Target, the uncharacterized protein MG268 of Mycoplasma genitalium: MQLKKPHFQPNKIANCIVIGGMIALGKTTIANTLANHIQAAKVVCELETNDQLVELLLAKMYERSDELLYSPLFQLYFTLNRFGKYQNNCNTINPTIFDRSIFEDWLFAKHNIIRPAVFSYYNQLWNRLAKELVNKHGVPNLYVILDGDWKLFEKRLFMRNRKVEIDNFTKNQLYFQNLHRVYTGFMEAVCNDFGINYCIIDAKLPIVTIIKMILEKLKLQKLDWKFI

Starting nanobody: QWQLVESGGGLVQAGGSLRLSCTASGFTIGTYYMAWYRQTAGNEREWVAFISLNGITAYAKSVKGRFTISRDNAKNTVYLQMNSLKPEDTAVYYCATIDIEGDRIIPSHWGQGTPVTVSS

Computed backbone of the complex, before any changes:
């Protein structure tokens, strides 16, 4: 990621929490459990179960039809979808918990869009959308960044797989190792650049402990939320 | 405990048909993308067919027009109808759930496989 030079003023607060992290760290479980501890909180999921365009793009990527076209379109659509979800669901009377956000999408796009010229256009769009989001709608009250060592990722992502699946795993292993190596540092940089409060939480911890840590961080912000 | 169990494989003559089933227990397939893969001895698993939550399908070029993937969420089951079978379709067939991370397609829950042999 090439970070923008920081020049943002103190940001609006959007009355929301984002749970971030790589796959298999329990983001969805934590988001749903956290919602049970905050009166009237709602969870906005990472993926729409009925989004036909995502499914069409996925099918084209499976067929390996012009991967240079469909992977960037998939990334762009996903970024626009998360932008829309945030603006439509933040700043409500009741708090919203997001399962990921547009602020993570840059990292995935950097690893997935292999043509530098195409990534350059994505980067310009992402920066415009992220700036607009912060300026018009505000930043999350807290960005929870779930972290874990590589063995934790490997165990949770592939422990349900049989030994024979190891060959298919190898094709994705370098991709996930590269993302894992940089994910937490990238998220810290983005949060600092946009003035977003964040915490890094070890995903090995029991869910009860993770929820307690998140609630403690939120209570320091003097919110008018009702904690249960 | 979750499981995927494939069935319906066997020996069939070239030009024949088989219908494979993949039934889940311990979880509901209704919220998962599903796919079939196959593996011949000494080779990596290859993708065969995909089905989304909304019934959008995709097929490998080698099977398109001959194979049909479908799902019955009420029976917690995914099917692969294989018509006009060829000897090169001989393989162990596996079903899998599909997760997505970025633009990566991740088969995550696998069945045990069901062998299919197509004789000439």
């Amino acid at each position: 990621m090439q970070l923008k030079k920081p020049h943002f003023q103190p940001n609006k607060i959007a009355n929301c929490i984002v749970i971030g992290g790589m796959i298999a760290l329990g983001k969805t479980t934590i988001a749903n459990t956290l919602a049970n501890h905050i009166q009237a909180a709602k969870v906005v999921c990472e993926l729409e179960t009925n989004d036909q365009l995502v499914e069409l793009l996925l099918a084209k990527m499976y067929e390996r039809s012009d991967e240079l076209l469909y992977s960037p379109l998939f990334q762009l659509y996903f970024t626009l979808n998360r932008f829309g979800k945030y603006q439509n669901n933040c700043n409500t009377i009741n708090p919203t918990i997001f399962d990921r956000s547009i602020f993570e999408d840059w990292l995935f796009a950097k690893h997935n869009i292999i043509r530098p010229a195409v990534f350059s256009y994505y980067n310009q769009l992402w920066n415009r959308l992220a700036k607009e989001l912060v300026n018009k709608h505000g930043v999350p009250n807290l960005y929870v960044i779930l972290d874990g060592d590589w063995k934790l990722f490997e165990k949770r992502l592939f422990m349900r797989n049989r030994k024979v699946e190891i060959d298919n795993f190898t094709k994705n292993q370098l991709y996930f190792q590269n993302l894992h190596r940089v994910y937490t540092g990238f998220m810290e940089a983005v949060c600092n650049d946009f003035g977003i409060n964040y915490c890094i939480i070890d995903a090995k911890l029991p869910i009860v402990t993770i929820i307690k840590m998140i609630l403690e961080k939120l209570k320091l912000q003097k919110l008018d939320w009702k904690f249960i | 405990q979750w499981q995927l169990v494939e069935s319906g494989g066997g020996l069939v003559q070239a030009g024949g048909s088989l219908r494979l089933s993949c039934t889940a227990s311990g979880f509901t397939i209704g919220t998962y993308y599903m796919a079939w893969y196959r593996q011949t001895a000494g080779n990596e698993r290859e993708w065969v067919a995909f089905i989304s939550l909304n019934g959008i399908t995709a097929y490998a070029k080698s099977v398109k027009g001959r194979f049909t993937i479908s799902r019955d969420n009420a029976k917690n089951t995914v099917y692969l109808q294989m018509n006009s079978l060829k000897p090169e379709d001989t393989a162990v067939y596996y079903c899998a759930t599909i997760d997505i991370e970025g633009d990566r397609i991740i088969p995550s829950h696998w069945g045990q496989g069901t062998p299919v042999t197509v004789s000439s």

Residues are numbered sequentially along each chain, not by an antibody scheme. The site is largely helical. The binder's CDR2 and neighbouring framework lie along target E55, L58, A59, Y62 and E63, while CDR3 reaches a region where target I23, F74, F108 and F176 mix with polar R100 and N112. All structures and effects described here are computed, and none has been confirmed by experiment.

## Variant 1: Y33L + N54R + A58G

With Y33L + N54R + A58G, predicted affinity is far lower than for the starting design. Binder Y33 originally rests on target E55 and L58, binder N54 hydrogen-bonds to target E55 and the T49 backbone, and binder A58 meets target A59 and E63. The variant has no reliable pose, so the loss cannot be traced to any one change.

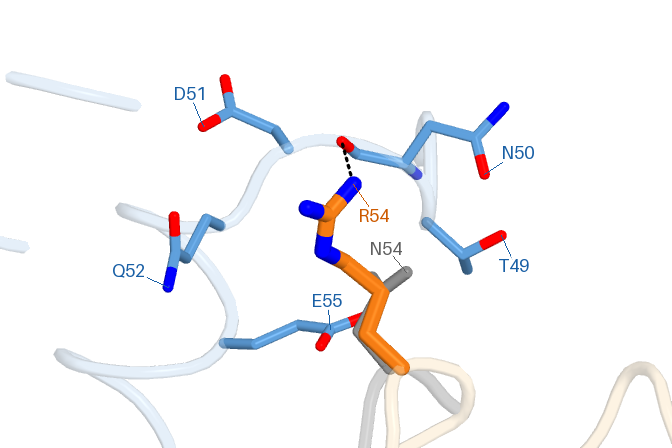
N54R near target T49, Q52 and E55, with the old side chain gray, the new one orange and target residues blue. Only one of the repeated predictions is pictured each time, with dashes for its possible hydrogen bonds; the text goes by what most predictions agree on, which may be fewer bonds.

## Variant 2: F50V + A58M + R104L

F50V + A58M + R104L is predicted to bind much worse than the start. There, binder F50 covers target L58, A59 and Y62, and binder R104 lies against target Y175. Valine may cover too little of that hydrophobic patch, or methionine may crowd target A59 and E63, but the modelled placement is too uncertain to tell.

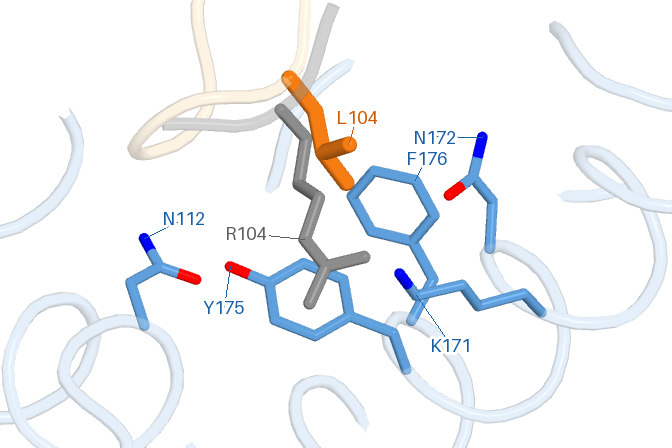
R104L near target N112, Y175 and F176.

## Variant 3: A58K + D103Y

By the score, A58K + D103Y is far inferior to the start. Lysine replaces a small residue held against the target helix, and tyrosine replaces an aspartate that hydrogen-bonds to target S71 and N112. Either could be too bulky, though no dependable pose emerges to show it.

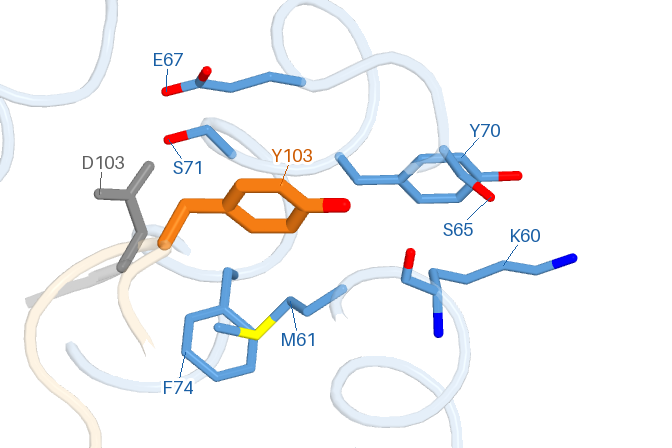
D103Y near target M61, S71 and F74.

## Variant 4: D103L + R104F

D103L + R104F leaves predicted affinity about unchanged. Binder L103 gives up the aspartate's hydrogen bonds and touches target Q75 and F78, while binder F104 extends beyond target Y175 to I23, F108, F176 and L179. The pose shifts, and binder Y37 loses its bond to target Y62. Added hydrophobic contact may simply offset lost polar contact.

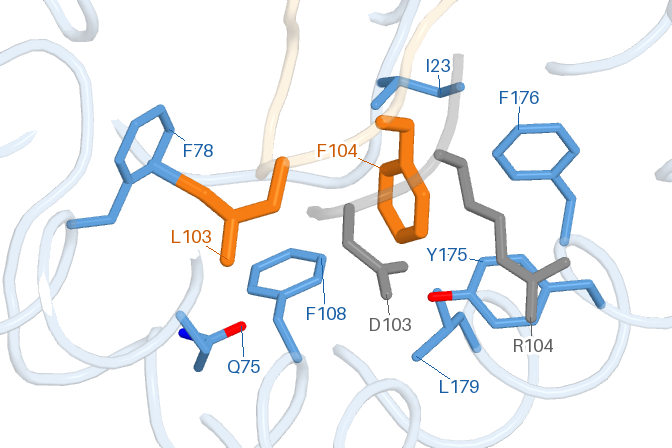
D103L + R104F among target I23, Q75, F78, F108 and Y175.

## Variant 5: G102E

G102E is predicted to bind about as well as the start. The glycine only grazes the target, whereas glutamate forms a salt bridge with target R100, bonds to the I23 backbone and lies against F108 and F176. Binder E101 makes those very contacts in the starting design, so the shifted pose seems to hand an existing role to a new residue.

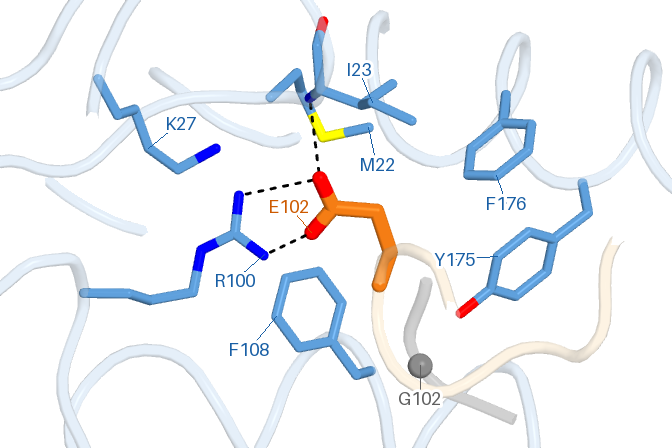
G102E beside target I23, R100, F108 and F176.

## Variant 6: E101Y + H109Y

E101Y + H109Y is level with the start by the score. Binder Y101 exchanges the salt bridge to target R100 for a hydrogen bond, adds contact with target M22 and Y175, and removes a negative charge near target E46. Binder Y109 touches target R160 and N161 but lacks the histidine's bond to R160. The gains and losses appear to cancel.

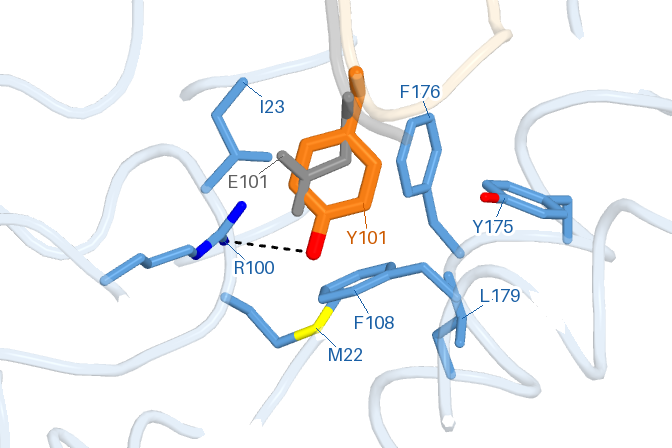
E101Y among target M22, I23, R100 and Y175.

## Variant 7: L53Y + E101M

Predicted affinity is much lower for L53Y + E101M. Tyrosine enlarges a side chain resting on target T49, and methionine cannot reproduce the glutamate's polar bonds to target R100 and the I23 backbone. Without a trustworthy pose, the cause stays open.

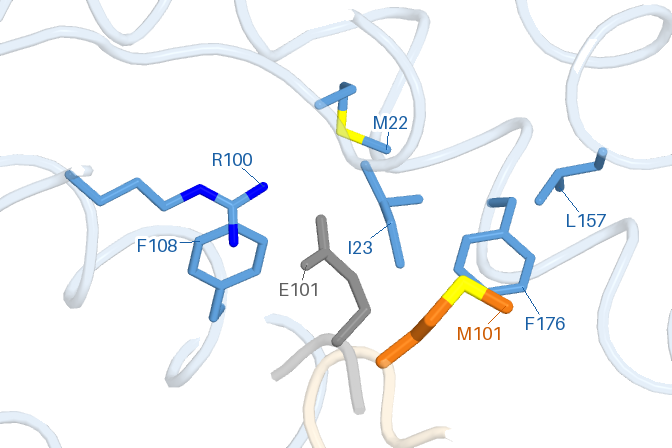
E101M near target I23, R100 and F108.

## Variant 8: A58T + G102W

A58T + G102W makes little difference to predicted affinity, and the start remains the running best. Binder T58 adds a hydrogen bond to target E63, and binder W102 reaches target F78, R100 and F108. Meanwhile, binder W47 leaves target E63, and binder N54 and I56 leave target Q52. There is apparently room for a large ring at position 102, without net benefit here.

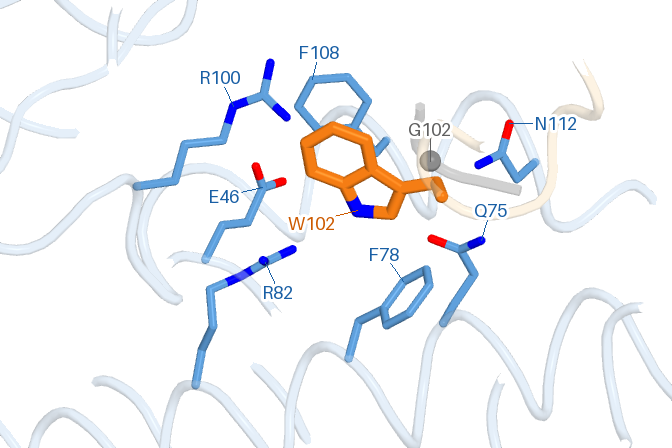
G102W among target F78, R100 and F108.

## Variant 9: N54H + D103N

N54H + D103N is slightly superior by the score and becomes the running best. Binder H54 keeps the bonds to target E55 and adds one to N50. Binder N103 leaves target S71 and N112 to bond with R82, D105 and Q75, beside F78 and F108. A neutral amide plausibly suits the acidic target D105 better than a carboxylate would, although neither change is tested alone. Binder E101 also loses its bonds to target R100 and I23.

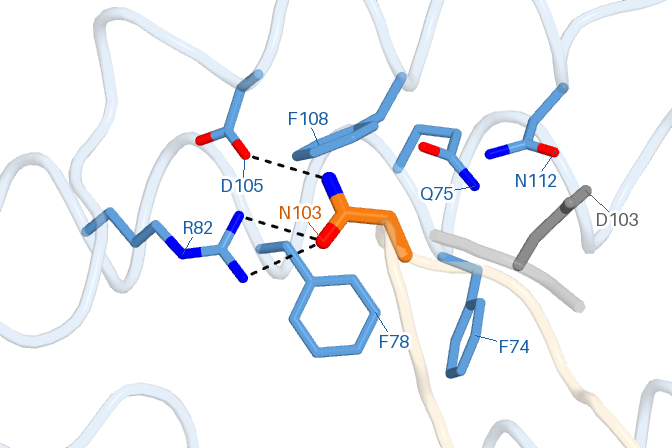
D103N among target Q75, F78, R82 and D105.

## Variant 10: E101L + N103Q

Adding E101L + N103Q gives about the same predicted affinity, so neither is kept. Binder E101 now merely touches target I23, close to the like charge of target E46, and leucine offers uncharged contact with target I23 and F176. Binder Q103 retains bonds to target Q75 and R82 but not D105, suggesting that either amide can occupy this spot.

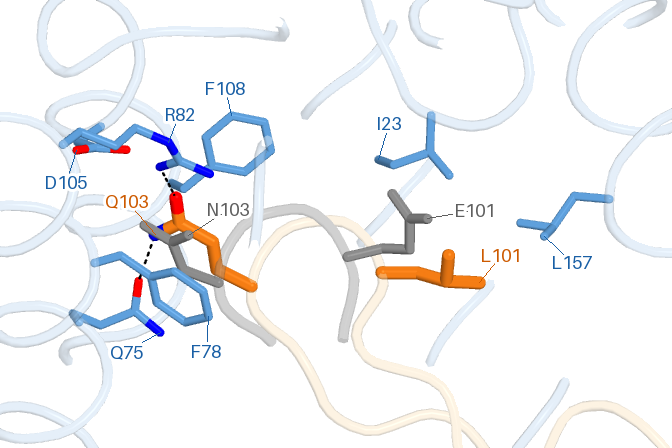
E101L + N103Q near target I23, Q75, F78 and R82.

## Variant 11: E101V + N103I

E101V + N103I is predicted to bind worse than the running best. Binder V101 touches target I23 and F176, as leucine does. Binder I103 cannot hydrogen-bond to target R82 or D105 and moves toward M61, S71 and F74 as the pose shifts. Loss of the amide is a plausible cause, but valine may share responsibility.

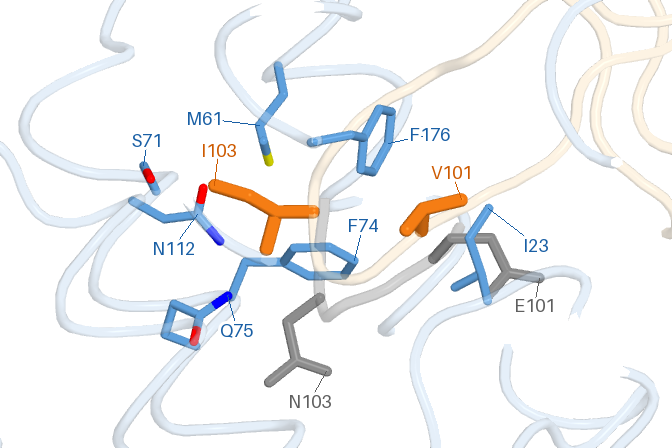
E101V + N103I near target I23, M61, S71 and F74.

## Variant 12: S108T

With S108T, predicted affinity is slightly higher, and the change is carried forward. The serine only brushes target R160 and N161, threonine makes no persistent contact, and binder W110 loses touch with target N161. The contacts do not explain this gain.

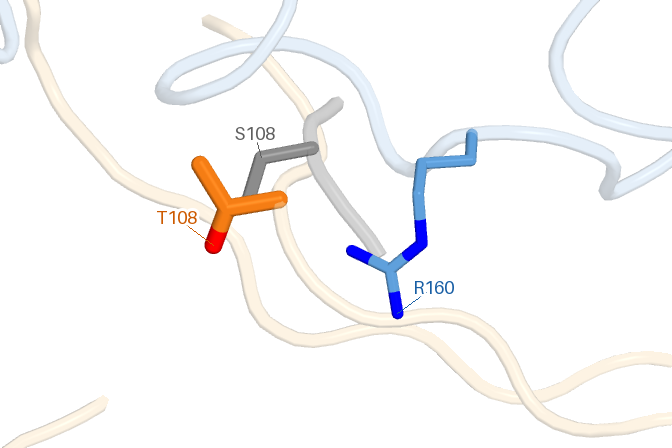
S108T near target R160.

## Variant 13: Y33K + E101L + I105P

Y33K + E101L + I105P is predicted to bind better, and all three changes join the running best. Binder K33 stays against target L58 and trades contact with E55 for a bond to the T49 backbone. Binder L101 again meets target I23 and F176. Binder P105 keeps target L58, M61 and Y62 while releasing F74, and its ring may stiffen CDR3. The individual contributions cannot be separated.

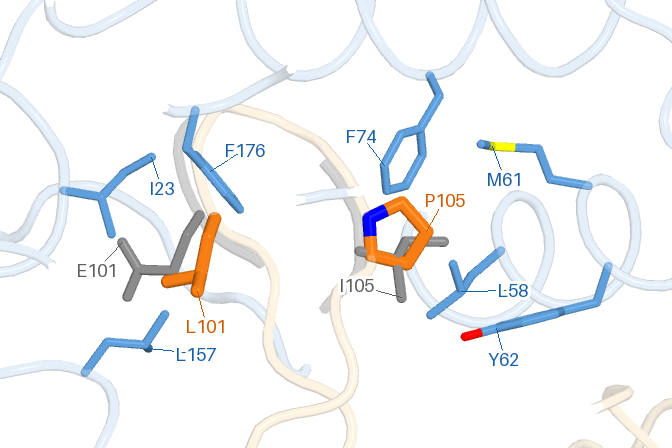
E101L + I105P near target I23, L58, M61, Y62 and F176.

## Variant 14: I29L + G102E

I29L + G102E is superior by the score and becomes the running best. Binder position 29 has no lasting target contact before or after. Binder E102 preserves the glycine's backbone bonds to target N112 and Y175, adds a salt bridge to R100 and a bond to the I23 backbone, and nestles among M22, F108, F176 and L179.

G102E alone is neutral in variant 5, which starts from a design where binder E101 already serves target R100. With leucine at 101, the glutamate probably fills a vacancy, though an indirect effect of I29L cannot be excluded.

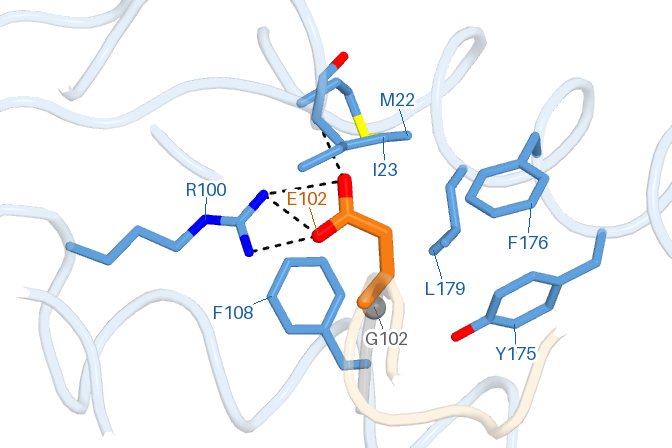
G102E among target M22, I23, R100, F108 and Y175.

## Variant 15: S52H

S52H alone makes predicted affinity far lower and is not retained. Like serine, histidine bonds to target E55, and it also reaches the T49 backbone. However, binder K33 loses its own bond to that backbone, binder F50 parts from target A59, and binder L53 from target N50. The larger ring seems to gain its contact by displacing its neighbours.

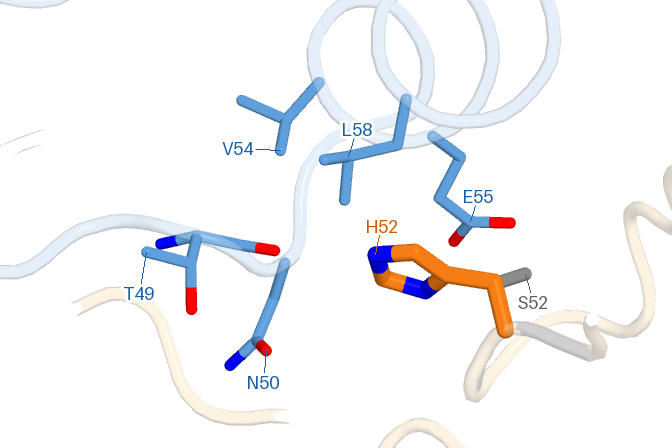
S52H beside target T49, N50 and E55.

## The final design

The best design is variant 14, which carries I29L + Y33K + N54H + E101L + G102E + D103N + I105P + S108T. It is predicted to bind far better than the start, and its interface is modelled with confidence.

Final sequence: QWQLVESGGGLVQAGGSLRLSCTASGFTLGTYKMAWYRQTAGNEREWVAFISLHGITAYAKSVKGRFTISRDNAKNTVYLQMNSLKPEDTAVYYCATIDILENRPIPTHWGQGTPVTVSS

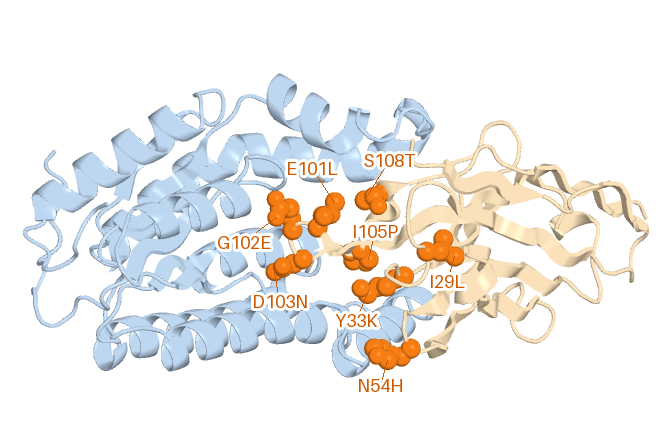
The final complex, with the target pale blue, the binder pale orange and side chains that differ from the start as orange spheres.

## What the target wants

Along the helix bearing target E55 and Y62, the predictions favor aromatic cover from binder W47 and F50, a small serine at 52, and hydrogen-bond donors at 33 and 54 that reach the backbone of target T49 and N50. Binder K64 pairs with target E63. Binder position 58 accepts alanine or threonine; glycine, methionine and lysine appear only in combinations that fare far worse.

In CDR3, the favored arrangement is one glutamate, at 102, directed at target R100, with hydrophobic I100 and L101 beside it. An amide at binder 103 suits target Q75 and D105, and proline at 105 fits against target L58, M61 and Y62. Most of these preferences are inferred from combined changes.

The clearest thing to avoid is a bulky histidine at binder 52. Extra aromatic contact in CDR3, or a second acid for an already paired target R100, brings no predicted gain in the variants tried. New contacts seem to help most when they satisfy an unpartnered target group without dislodging the binder residues nearby.